User: How does this starting minibinder sit on its target, an anti-sigma factor antagonist from Mycobacteriaceae?

Target: MSAPDSITATVTDHDGVAVLSIGGEIDLVTAPALEEAIGAVVAENPTALVIDLSGVEFLGSVGLKILAATYEKLGSSAEFGVVARGPATRRPIHLTGLDKTFPLYPTLDDALTGVRDDRLNR

Starting binder: SIEEQYEFLREEGLSREGALAYLYLYASNRDMEEEFKELARRLGSLLAEYLDNIEAMDEAVDRLARAQ

Predicted complex (target, then binder):
Amino acid sequence: MSAPDSITATVTDHDGVAVLSIGGEIDLVTAPALEEAIGAVVAENPTALVIDLSGVEFLGSVGLKILAATYEKLGSSAEFGVVARGPATRRPIHLTGLDKTFPLYPTLDDALTGVRDDRLNR
Amino acid sequence: SIEEQYEFLREEGLSREGALAYLYLYASNRDMEEEFKELARRLGSLLAEYLDNIEAMDEAVDRLARAQ
Repeated sequence: MSAPDSITATVTDHDGVAVLSIGGEIDLVTAPALEEAIGAVVAENPTALVIDLSGVEFLGSVGLKILAATYEKLGSSAEFGVVARGPATRRPIHLTGLDKTFPLYPTLDDALTGVRDDRLNR
Repeated sequence: SIEEQYEFLREEGLSREGALAYLYLYASNRDMEEEFKELARRLGSLLAEYLDNIEAMDEAVDRLARAQ
């Protein structure tokens, strides 16, 4: 799989929460791989999806658009959260206002707690 | 307003062109693309050259974002 300009994508299950962990740079070249990974997870109709960007070194405009589109595609059918902390990920999400669209969490543990709490408050 | 968001981005430490790059993405989420276009033209931004070509705009935005 991996060329130097590719991403890693790993899906895990955490007590019914689908977690998609991404590493590398998300840009125009790698976006198709990200869309494929998200599509595969969403096709399983999860009740909650966390996209963990802790390993992402650059989050480009197409990546931001993909995150927004994923939130919209899930709609009310699933809880959605994103793990992002550093300047490569949290900052572009904050600067574009997407953190007002879907929750950001500094760690996976926080995200798992957060999406579980959101399911209870629905 | 688009101008208030531009000032926020500048206060966050972005260069003029970096702020406009992120402003493009902000405006797209709020149906404010025409307001963005008007500001980009007024400020003489290089992004004004890409207003009708989404792929070229995305590439230019990412180049500016990497420089921040």

Reply: The structures are modeled, so every effect on binding is a prediction rather than a measurement. The binder's first two helices cover a largely nonpolar target patch around Pro92, Leu95 and Thr96. Its fifth helix lies across target Phe58, Gly60 and Ser61, with salt bridges to Glu25, Asp27 and Lys65. Each round makes one replacement in the template, the best design so far.

User: What does Ala65 to Phe do?

Reply: Predicted affinity rises, and this becomes the template. Alanine, in helix 5, has no lasting target contact, whereas the ring lies against target Phe58, Gly60, Ser61 and Leu64. It probably fills a hollow beside the glycine that suits its size.

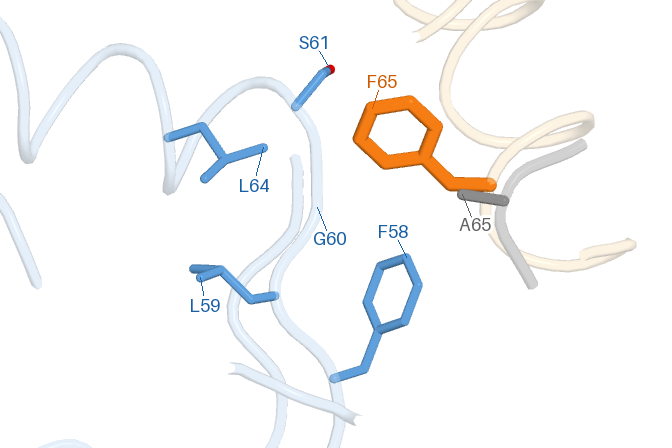
Ala65 to Phe, old side chain gray and new orange, with target Phe58, Gly60, Ser61 and Leu64 in blue. Only one of the repeated predictions is pictured each time, with dashes for its possible hydrogen bonds; the text goes by what most predictions agree on, which may be fewer bonds.

User: And Phe8 to Arg, in helix 1?

Reply: The calculation strongly favors it, so Arg8 is carried forward. Phenylalanine rests on target His94 and Leu95, while arginine finds no steady partner, so its own contacts don't explain the gain. Elsewhere, hydrogen bonds form from binder Asn29 to the target Thr96 backbone and from binder Asp58 to target Ser61, suggesting that the binder settles differently.

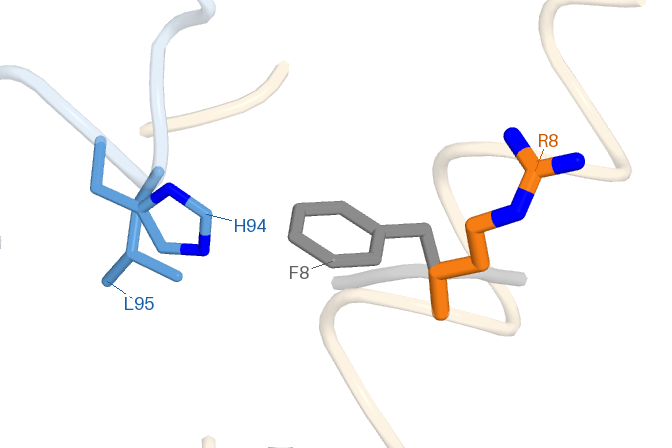
Phe8 to Arg, with target His94 and Leu95.

User: What about Ile54 to Glu?

Reply: It is predicted to be very harmful, and the template stands. Isoleucine, in helix 5, only grazes target Lys65, yet the variant cannot be placed reliably. A charge here may disturb the binder's own hydrophobic packing.

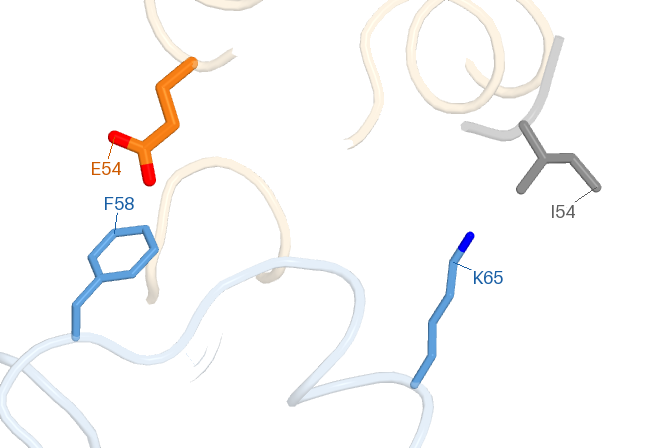
Ile54 to Glu, overlaid on the template's pose, with target Phe58 and Lys65.

User: How does Tyr22 to Val fare in helix 2?

Reply: Predicted affinity falls sharply. Tyrosine covers target Pro92, Leu95 and Thr96, but valine misses the proline, and several contacts elsewhere disappear. Shorter reach may be part of the cost.

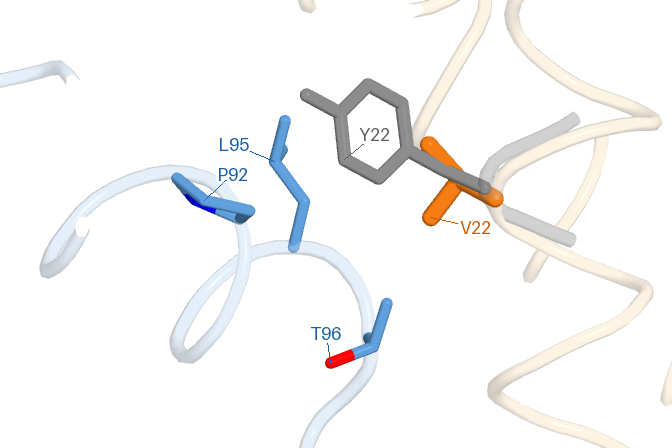
Tyr22 to Val, with target Pro92, Leu95 and Thr96.

User: And Tyr22 to Phe?

Reply: This is also far inferior by the score, so Tyr22 stays. The ring touches the same target residues, though binder Asn29 loses its hydrogen bond to target Thr96. Both replacements remove the hydroxyl, which suggests it matters, although the contacts reveal no partner for it.

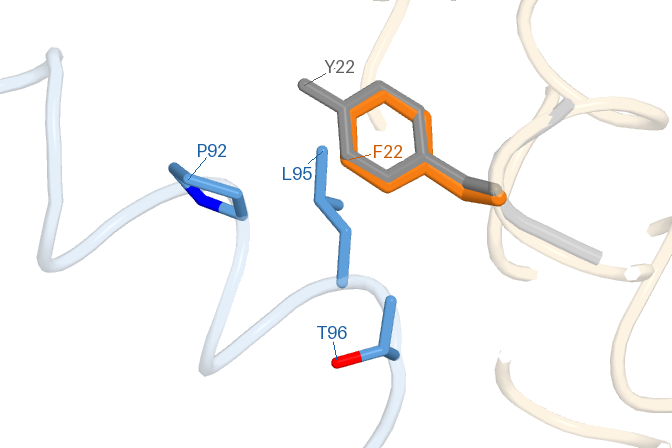
Tyr22 to Phe, with target Pro92, Leu95 and Thr96.

User: What happens with Leu25 to Val?

Reply: It is expected to help and enters the template. This helix 2 position keeps target Ser61, Leu64 and Thr96 while letting go of Lys65. Binder Leu14 now reaches target Leu95, though binder Asn29 loses target Thr96 and Leu98. A compact nonpolar side chain may let the surfaces fit more closely.

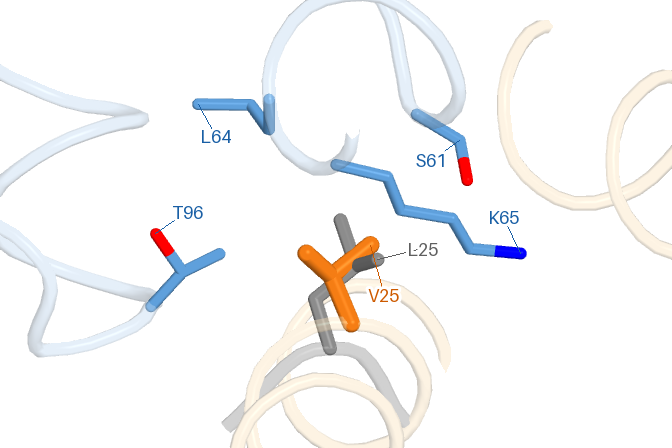
Leu25 to Val, with target Ser61, Leu64, Lys65 and Thr96.

User: What about Arg66 to Asp, in helix 5?

Reply: The calculation heavily disfavors it, and Arg66 remains. Both side chains touch target Phe58, but arginine's salt bridges to target Glu25 and Asp27 vanish. That acidic pair probably repels aspartate.

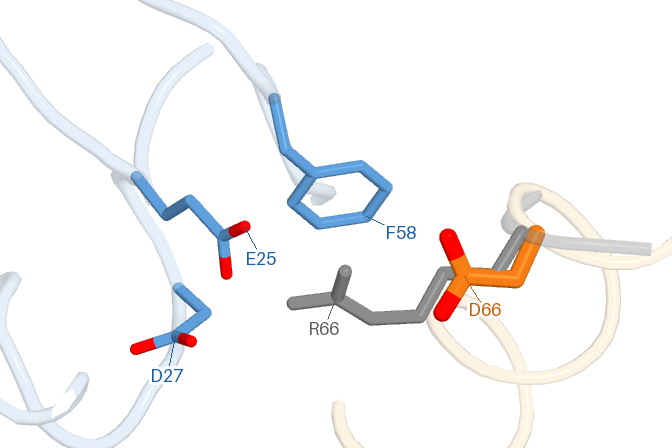
Arg66 to Asp, with target Glu25, Asp27 and Phe58.

User: And Tyr26 to Ser?

Reply: It is expected to hurt badly, so it is dropped. Tyrosine reaches from helix 2 to target Thr96, while little serine makes no lasting contact. Helix 5 also loses contacts with target Leu28 and Ser61, so the ring may steady the wider interface.

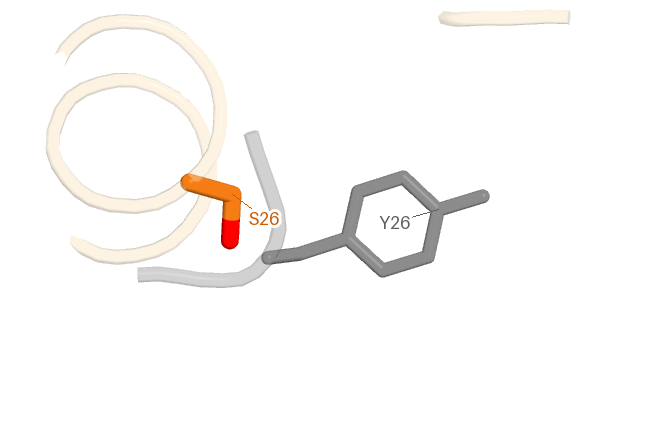
Tyr26 to Ser, with the old binder overlaid on the new pose and no target residue near enough to draw.

User: How does Tyr24 to Gln compare?

Reply: By the score, it is far inferior to the template. This helix 2 tyrosine both leans on target Lys65 and hydrogen-bonds to it; with glutamine, no dependable arrangement emerges. Glutamine can also hydrogen-bond, so the missing ring may be the problem.

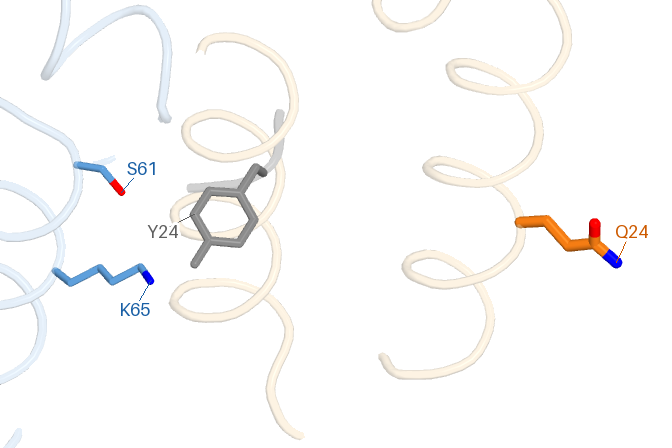
Tyr24 to Gln, overlaid on the template's pose, with target Ser61 and Lys65.

User: What does Asp62 to Ala do?

Reply: Predicted affinity falls steeply, and Asp62 is retained. From helix 5, aspartate touches target Phe58 and Gly60 and hydrogen-bonds to the Ser61 backbone. Alanine's side chain cannot make that bond, and the variant's placement is uncertain, consistent with losing an anchor.

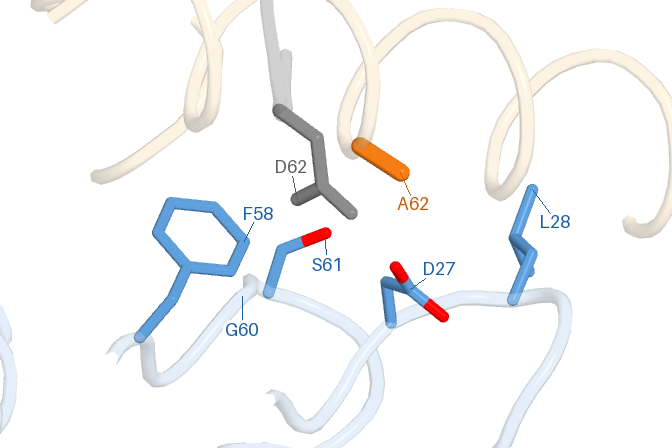
Asp62 to Ala, with target Asp27, Leu28, Phe58, Gly60 and Ser61.

User: And Arg30 to Pro?

Reply: That is predicted to be severely harmful and is set aside. Arginine hydrogen-bonds to the target backbone at Thr96 and Gly97, while the proline variant has no trustworthy docking. Proline cannot donate those bonds and may also distort helix 2.

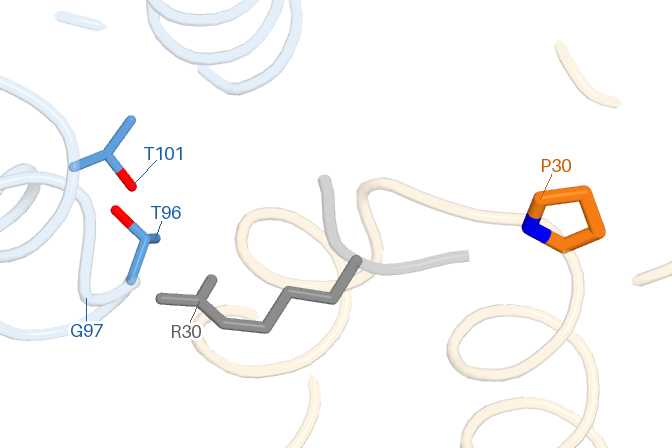
Arg30 to Pro, overlaid on the template's pose, with target Thr96, Gly97 and Thr101.

User: What about Phe65 to Trp?

Reply: It is strongly disfavored by the calculation, leaving Phe65 in place. Tryptophan keeps target Phe58, Gly60, Ser61 and Leu64 and adds Thr96, so contacts alone don't explain the result. With alanine also inferior, the likeliest reading is a hollow that fits a phenyl ring but is crowded by a larger one.

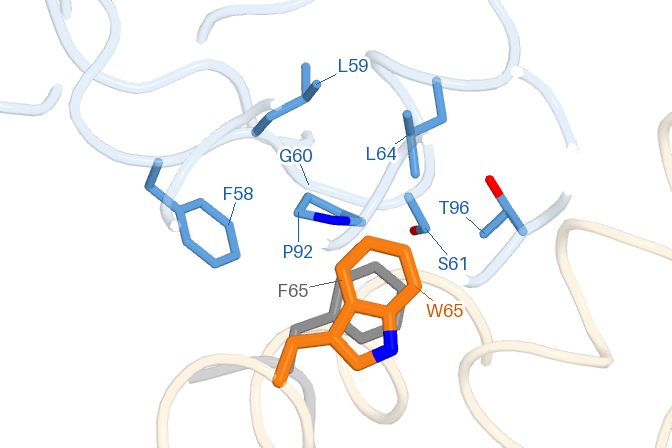
Phe65 to Trp, with target Phe58, Gly60, Ser61, Leu64 and Thr96.

User: How does the round with Ile2 to Val go?

Reply: The replacement is predicted to be harmless, with no clear gain, so the template keeps Ile2. Neither side chain at this helix 1 position steadily touches the target.

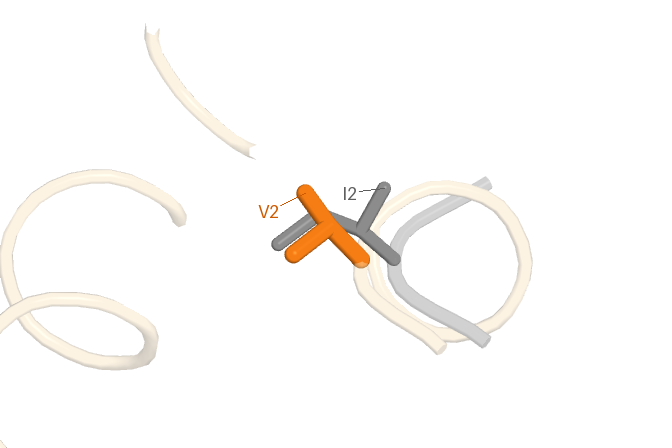
Ile2 to Val, with no target residue near enough to draw.

User: And Val25 to His?

Reply: Predicted affinity falls a long way, and Val25 stays. Valine nestles against target Ser61, Leu64 and Thr96, whereas histidine leaves the complex poorly defined. Taken with leucine's result, this suggests a tight site unsuited to a bulkier, polar ring.

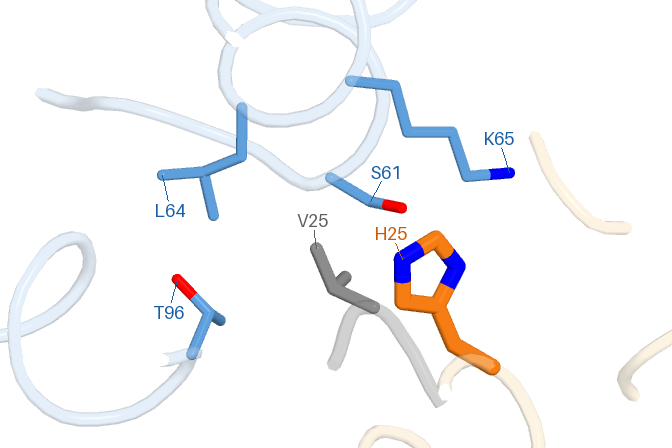
Val25 to His, overlaid on the template's pose, with target Ser61, Leu64, Lys65 and Thr96.

User: What does Asn29 to Val do?

Reply: The variant is superior by the score and becomes the template. Asparagine, in helix 2, by now touches only target Ala68; valine keeps that contact and adds target Lys65. Its nonpolar surface probably suits alanine's methyl group and lysine's hydrocarbon stem.

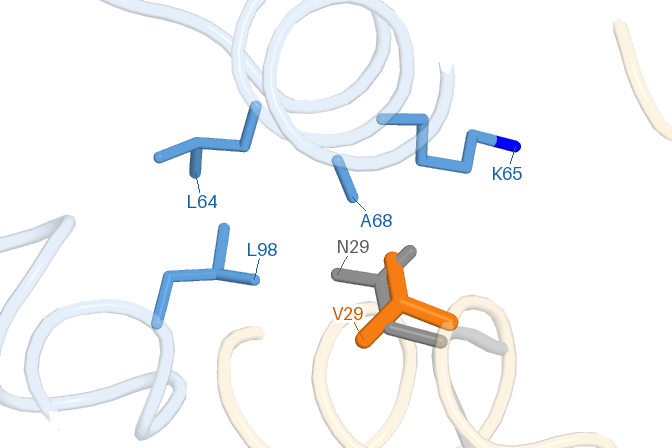
Asn29 to Val, with target Leu64, Lys65, Ala68 and Leu98.

User: And Asp58 to Glu, in helix 5?

Reply: Predicted affinity holds about level, so Asp58 remains. Either acid hydrogen-bonds to target Ser61, touches Val62 and forms a salt bridge with Lys65. The extra length seems tolerated, although binder Tyr26 loses touch with target Thr96.

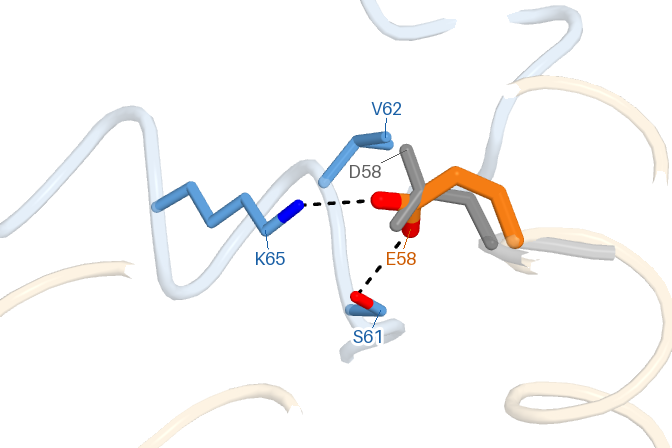
Asp58 to Glu, with target Ser61, Val62 and Lys65.

User: Which design ranks highest overall?

Reply: The one carrying Ala65 to Phe, Phe8 to Arg, Leu25 to Val and Asn29 to Val. Its predicted affinity is far above the starting design's, and its interface is modeled with confidence.

Its sequence: SIEEQYERLREEGLSREGALAYLYVYASVRDMEEEFKELARRLGSLLAEYLDNIEAMDEAVDRLFRAQ

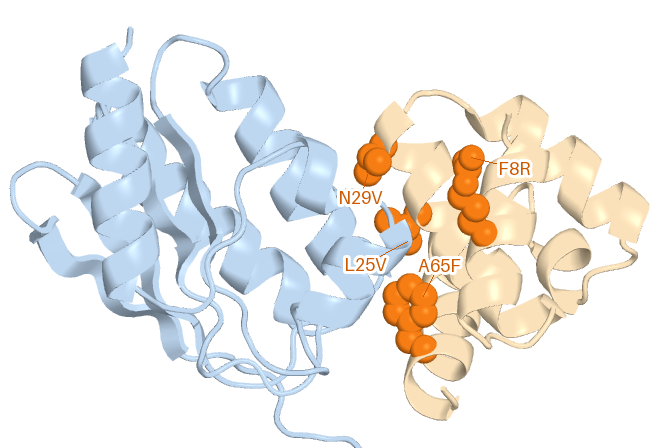
The whole final complex, target pale blue and binder pale orange, with side chains that differ from the start as orange spheres.

User: What does this target want from a binder?

Reply: On binder helix 5, the predictions favor a phenyl ring at 65 beside target Gly60, aspartate at 62 for the target Ser61 backbone, and arginine at 66 facing target Glu25 and Asp27. Either acid serves at 58, opposite target Lys65.

On helix 2, they favor tyrosines at 22 and 26 for the patch around target Thr96, another at 24 for target Lys65, and compact nonpolar side chains at 25 and 29. Arginine is preferred to phenylalanine at binder position 8, for unclear reasons.

They argue against giving the binder an acid at 54 or 66, proline at 30, extra bulk at 25 or 65, or alanine at 62, and against trimming those tyrosines, even by Tyr22's hydroxyl alone.